# Fitting a minibinder to a DsrE family protein

An exposed β-strand edge offers backbone hydrogen bonds, but the side chains around it set their own demands. Our target, an archaeal DsrE family protein, presents such an edge beside a largely nonpolar helix face, with charges at the margins. A 71-residue minibinder meets them with a strand and a helix.

Target: MRSVFYLLDSAPYGSEKALGLLNAAAASLGKMEVTVGLYGDGVYLALRGQDSKGLGVPNLAEILYAYGEMRVVAHEPSLAKRGLFCEGLIETVELADEEAFLKAVKESDCLILL

Starting binder: RIIVLVIDFDEDFTEISVSRDSDAFPGKFRVEDDPSLTEEDREFIEDIAEIFRPLLEVFRRFRRRRRLLLQ

Structure prediction before any mutation:
């Protein structure tokens, strides 16, 4: 079974990219080993207590809770640059420094960019 | 060796485009022209494309709802 790495590098509620990427990752489960990597502005997906009701879109973090089979990895330098720390993050999100994040990408069979 | 795929949608979300990072051409034969890909690689890439194809309607609905709420 092949492994895929879905890279989210844009703000989760600013475009269709995060919704599309998470739905594709969920649809890949059972067919592939799935990792979702959060980089740059994508790390905002990892925050607890997201409120999307004012924007009229689904709470995208709920996809992470519903699909625990997805490995979710957040780029720690991106978090640090934005002043975000582990206590404010969804508990199941794995933190990775630069080396670990790159290793997770390189270990995958396929990297998906939107 | 890692396969890098770029997924692109047109502005109206009527078509998807799947290409290798180094082969960012619009069109349906880009992946088929890469001699480094095995038949298994090509089948896998087609499986990825099929995962994204149903999402075109999801993207269109998302965009419609966003426009209605932000007007």
């Amino acid at each position: 079974m092949r492994s895929v790495f879905y890279l989210l590098d844009s703000a989760p509620y600013g475009s269709e990219k995060a919704l599309g990427l998470l739905n594709a990752a969920a649809a890949s489960l059972g067919k592939m080993e799935v990792t979702v990597g959060l980089y740059g502005d994508g790390v905002y997906l990892a925050l607890r207590g997201q409120d999307s009701k004012g924007l009229g879109v689904p709470n995208l973090a709920e996809i992470l809770y519903a699909y625990g089979e997805m490995r979710v990895v957040a780029h720690e330098p991106s978090l640090a640059k934005r002043g975000l720390f582990c206590e404010g993050l969804i508990e199941t999100v794995e933190l990775a420094d630069e080396e670990a994040f790159l290793k997770a990408v390189k270990e995958s069979d396929c990297l998906i960019l939107l | 060796r890692i396969i890098v795929l770029v997924i692109d949608f047109d502005e109206d979300f009527t078509e998807i485009s799947v290409s290798r990072d180094s082969d960012a051409f619009p069109g349906k034969f880009r992946v088929e022209d890469d001699p480094s890909l095995t038949e298994e690689d090509r089948e896998f890439i087609e499986d990825i494309a099929e995962i994204f194809r149903p999402l075109l309607e999801v993207f269109r609905r998302f965009r419609r709802r966003r426009r209605l709420l932000l007007q």

All structures and binding outcomes here are computed by a model, not measured. Each mutant is built on the reference, the best design so far, and compared with it. Edited positions always belong to the binder.

## 1. How does I7->T/E40->K fare?

Strand residue I7 hydrogen-bonds to the target's L113 backbone and rests against I112 and L114. Helix residue E40 grazes target R2.

Prediction: The mutant ranks lower. T7 keeps the backbone bond but loses target I112, while K40 still grazes R2. Either a more polar strand or like charges could be responsible.

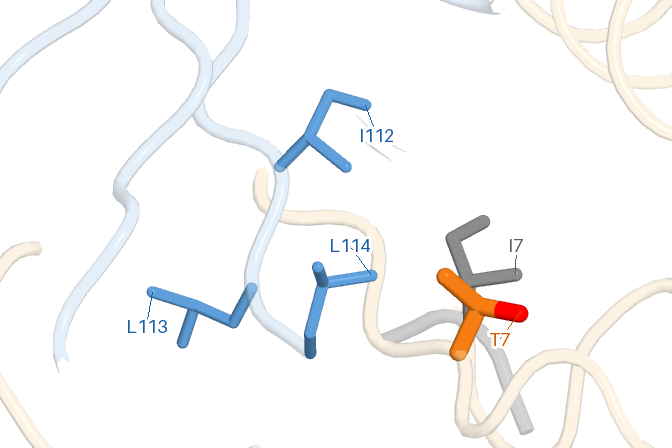
I7->T beside target I112, L113 and L114, with the old side chain gray, the new one orange and target residues blue. Dashes in these pictures mark polar contacts in a single prediction; some don't hold up in repeat predictions, and the text doesn't count them.

## 2. What does V4->A/I51->S do?

V4, in the strand, touches target L111 and L113. I51, in the helix, covers target A24 and S28.

Prediction: The effect is strongly negative, and no reliable complex emerges. Shrinking both side chains probably removes too much nonpolar contact.

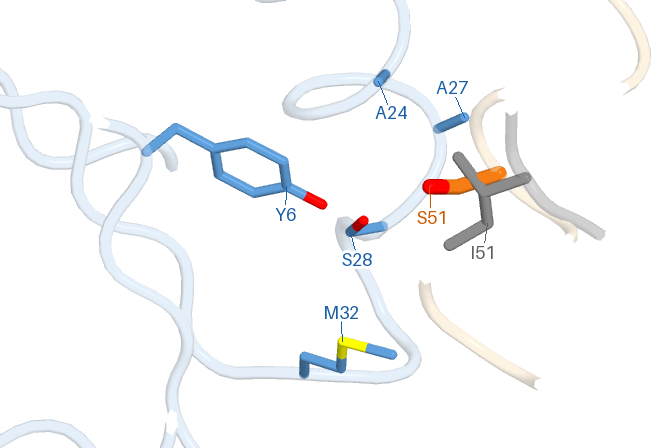
I51->S with target A24, A27 and S28.

## 3. What happens with I3->K?

I3 pairs with the backbone of target D109 and L111 and leans on C110.

Prediction: The effect is negative. K3 keeps only the L111 bond, and binder I2 loses most of its contacts. Lysine seems to loosen this end of the strand.

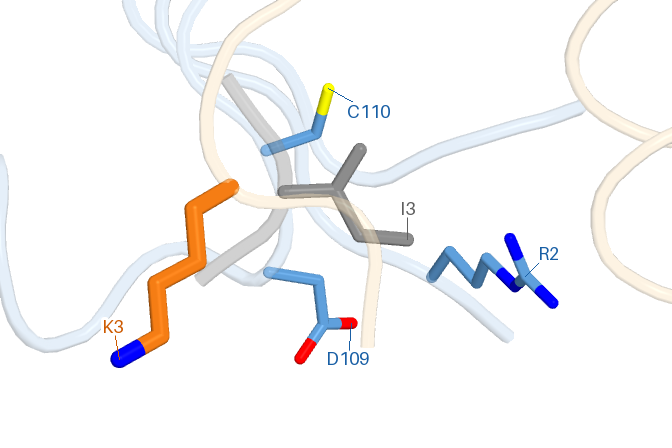
I3->K near target R2, D109 and C110.

## 4. Where does F13->L/F59->E rank?

Loop residue F13 and helix residue F59 both touch target E16, and F59 also covers G20.

Prediction: It ranks lower. The pose shifts, L13 finds no steady partner, and binder R63 loses its salt bridge to target E16. Repulsion between E59 and E16 plausibly contributes.

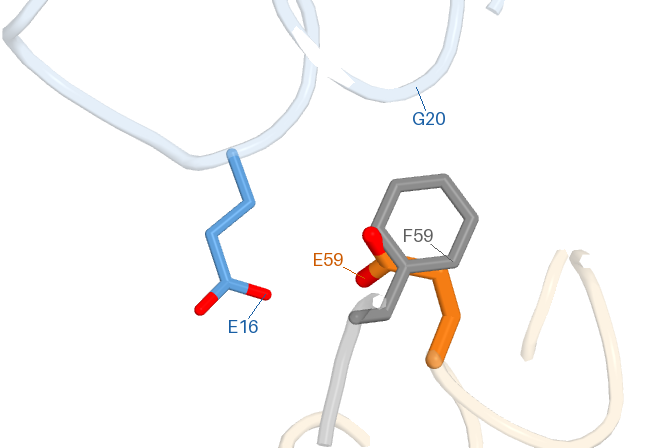
F13's companion edit, F59->E, beside target E16 and G20.

## 5. How does F59->M fare?

Here the ring lying over target E16 and G20 is replaced on its own.

Prediction: The effect is positive, and this becomes the reference. M59 retains both contacts, and binder R63 now also nestles against E16. A flexible, uncharged chain may fit better here than a rigid ring.

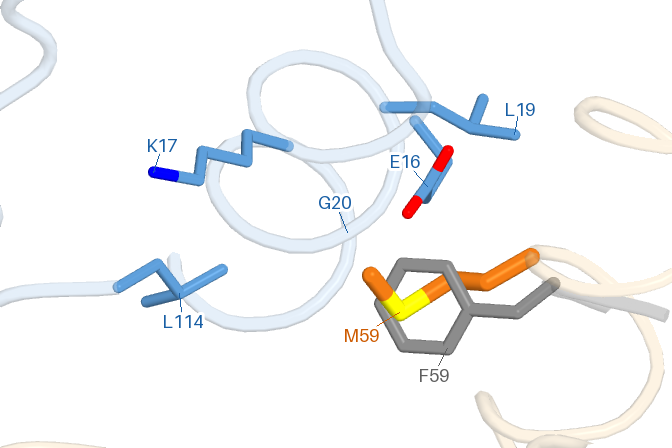
F59->M with target E16, L19 and G20.

## 6. What does R65->K/R66->L do?

Late in the helix, R65 touches target G56, while R66 hydrogen-bonds to the backbone of target Y13 and G14.

Prediction: The ranking barely moves. K65 meets target V57, and L66 lies against Y13 and S15, perhaps offsetting the lost hydrogen bonds.

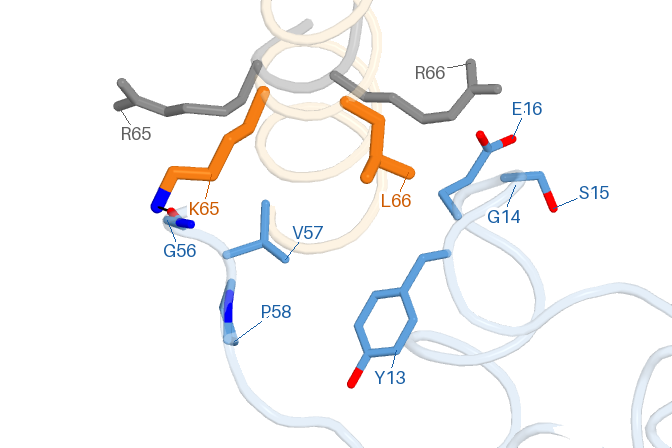
R65->K/R66->L near target Y13, G14, S15, G56 and V57.

## 7. What about R66->L alone?

R66 again gives up its bonds to the target's Y13 and G14, but R65 stays.

Prediction: The effect is neutral. Leucine makes the same contacts as in the double mutant, so those hydrogen bonds appear replaceable.

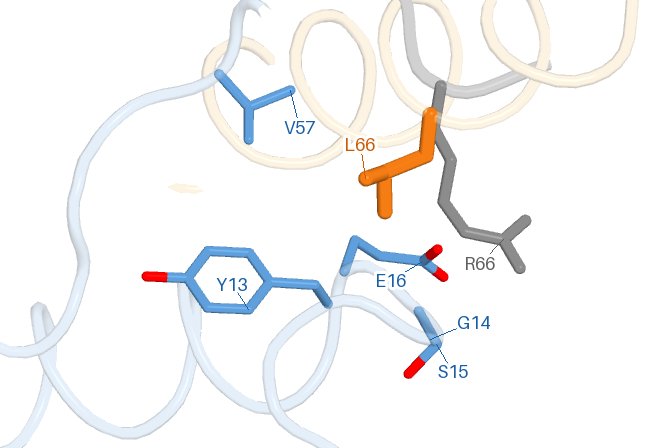
R66->L beside target Y13, G14 and S15.

## 8. What happens with F62->W?

Helix residue F62 sits among target Y13, S15, E16, L19 and V57.

Prediction: The mutant ranks about level. Tryptophan reaches the same residues, suggesting room for a larger ring but no reward for it.

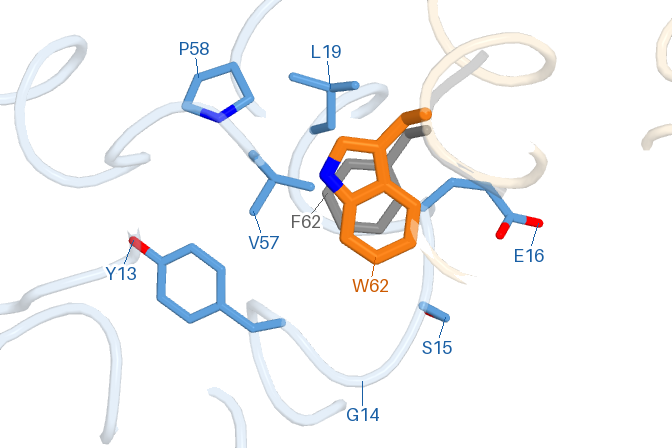
F62->W among target Y13, S15, E16, L19 and V57.

## 9. Where does F13->Y/F52->K/L69->M rank?

F13 touches target E16, and L69, near the helix end, touches target L55. Mid-helix, F52 contacts target Y6, A24, I112 and L114.

Prediction: It ranks far lower, with no dependable pose. Burying lysine in a nonpolar pocket is the likeliest cause, though the edits are not separated.

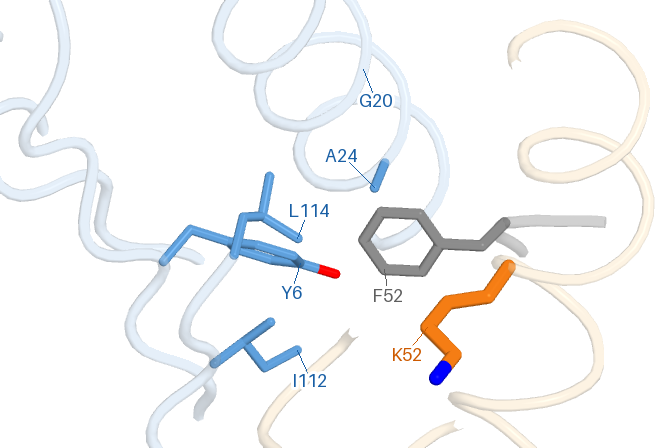
F52->K with target Y6, A24, I112 and L114.

## 10. How does V58->Y fare?

Helix residue V58 rests on target L19.

Prediction: The effect is negative. Y58 only brushes L19, binder I7 loses target I112, and binder F13 loses target E16. The bulky ring may disturb how the binder sits.

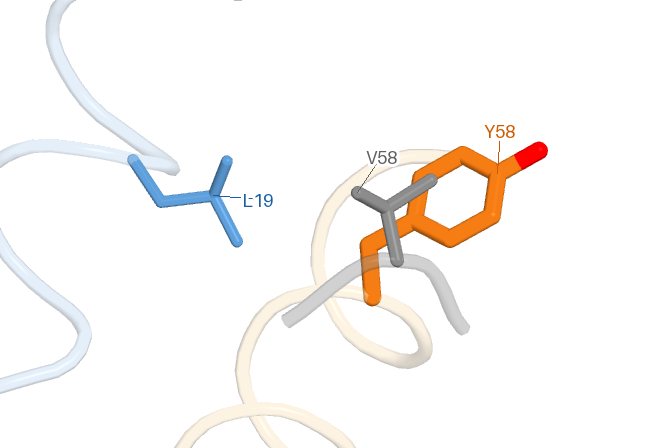
V58->Y beside target L19.

## 11. What does F62->K/R66->Q do?

F62 occupies the patch around target L19 and V57, and R66 bonds to the target's Y13 and G14 backbone.

Prediction: The mutant ranks much lower. K62 merely skims target E16, and Q66 has no lasting contact. Since R66 was replaceable earlier, losing the ring is the stronger suspect.

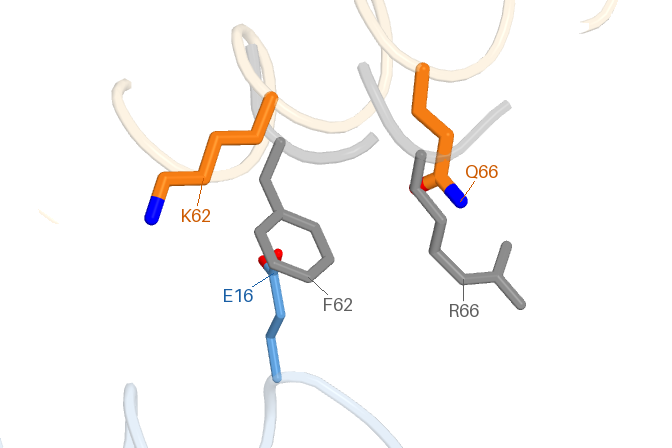
F62->K/R66->Q near target E16, with the old binder laid onto the new pose.

## 12. What happens with V6->T/F44->L/V58->Q?

V6, in the strand, grazes target L113. In the helix, F44 touches target R2, V4, M32 and C110, and V58 touches L19.

Prediction: The mutant ranks higher and becomes the reference. T6 still grazes L113, L44 keeps R2 and M32, Q58 brushes L19 and N23, and binder I51 gains target A27. These contacts do not readily explain the gain, and no single edit can claim it.

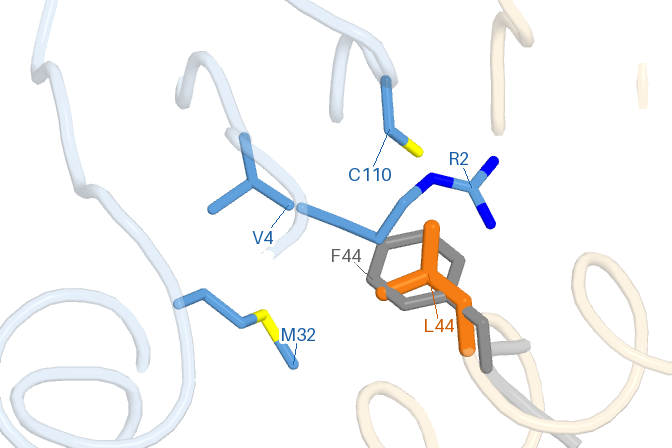
F44->L with target R2, V4, M32 and C110.

## 13. Where does I2->L/I3->M/F62->Y rank?

I2, just before the strand, touches target V105, S108, C110 and L111. I3 pairs with target D109 and L111, and F62 fills the patch beside L19.

Prediction: It roughly ties with the reference. L2 loses V105, M3 preserves the pairing, and Y62 hydrogen-bonds to the target's Y13 backbone. Gains and losses may cancel.

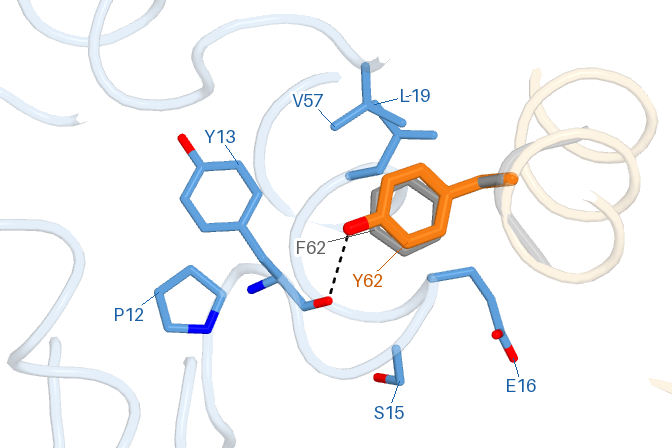
F62->Y among target Y13, S15, E16, L19 and V57.

## 14. How does F52->L/R66->Q fare?

F52 spans target Y6, A24, I112 and L114, while R66 bonds to the target's G14 backbone.

Prediction: The effect is sharply negative. L52 reaches only A24, Q66 has no steady partner, and binder D41 loses its salt bridge to target R2. Leucine is probably too small for the pocket, although R66->Q, present in two large drops, may share the blame.

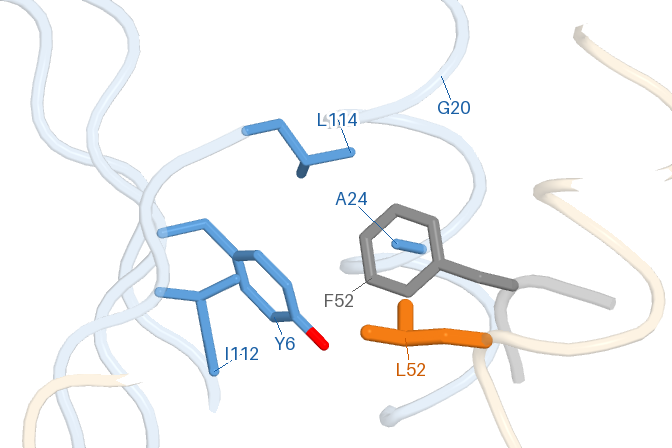
F52->L with target Y6, A24, I112 and L114.

## 15. What does F9->Y/F13->T do?

Strand residue F9 lies against target L114, and F13 against target E16.

Prediction: The mutant ranks lower. Y9 trades L114 for a hydrogen bond to E16, and T13 loses steady contact. The new bond apparently cannot repay the lost packing.

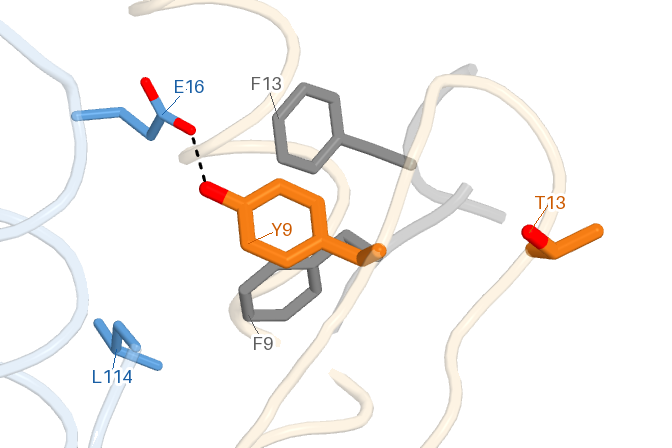
F9->Y/F13->T near target E16 and L114.

## 16. What happens with I3->M/I7->L?

I3 pairs with target D109 and L111 and touches C110. I7 pairs with target L113 and touches I112 and L114.

Prediction: The effect is positive, and both edits enter the reference. M3 keeps its contacts, unlike lysine earlier, while L7 keeps only the backbone bond. The contacts leave the improvement unexplained, but suggest that side-chain packing at position 7 is dispensable.

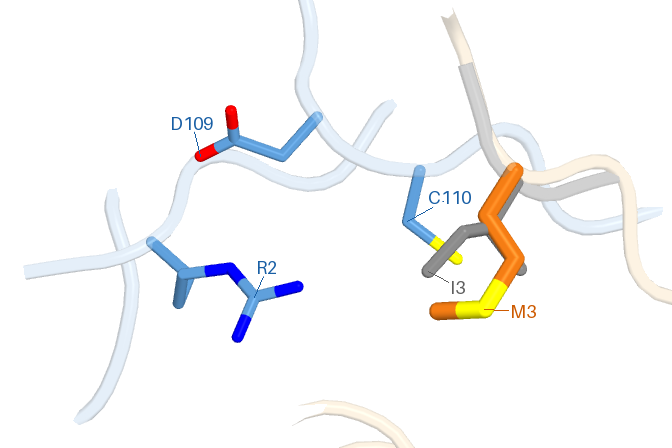
I3->M near target R2, D109 and C110.

## 17. Where does I2->L rank?

I2 sits against target V105, S108, C110 and L111.

Prediction: It ranks far lower. L2 loses V105 and S108, and distant binder residues F13 and R65 lose contacts too. Isoleucine's shape may suit this corner, yet mutant 13 carried the same edit without a drop, so context seems to matter.

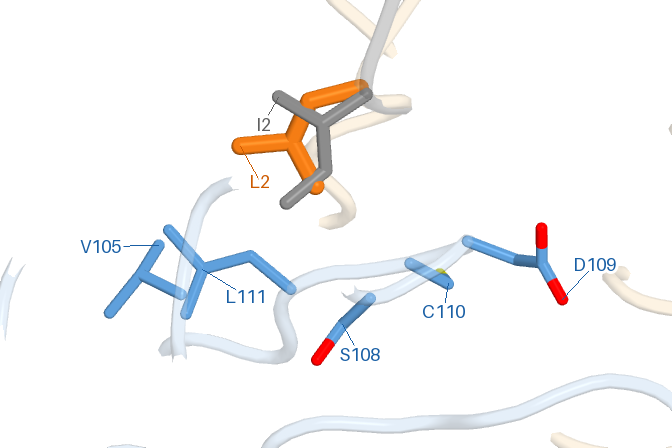
I2->L with target V105, S108, C110 and L111.

## What does this target want?

The best design is mutant 16, carrying I3->M/V6->T/I7->L/F44->L/V58->Q/F59->M. It ranks far above the start, with a confidently predicted interface.

Final binder: RIMVLTLDFDEDFTEISVSRDSDAFPGKFRVEDDPSLTEEDRELIEDIAEIFRPLLEQMRRFRRRRRLLLQ

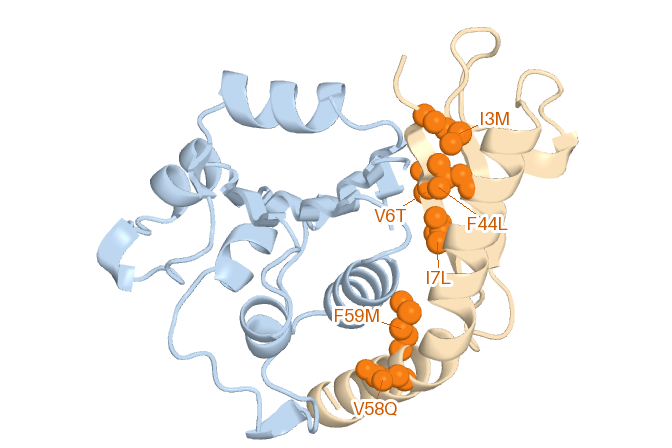
The final complex, with the target pale blue, the binder pale orange and side chains changed from the start as orange spheres.

The predictions favor a strand whose positions 3, 5 and 7 pair with the backbone of target D109, L111 and L113. Its interface side chains are nonpolar: isoleucine at 2, methionine or isoleucine at 3, valine at 4, leucine at 5 and 7, and phenylalanine at 9.

Along the binder's helix, they favor nonpolar residues at 44, 48, 51 and 55, phenylalanine in the pocket at 52, methionine at 59 and an aromatic ring at 62. At the margins, binder D41 and R63 form salt bridges with target R2 and E16, and binder F13 also rests on E16. Position 66 accepts arginine or leucine.

They disfavor lysine at binder position 3 and tyrosine at 58. On the less direct evidence of combined edits, they also argue against lysine at 52 or 62, an acid beside target E16, and smaller side chains at 4, 13, 51 or 52.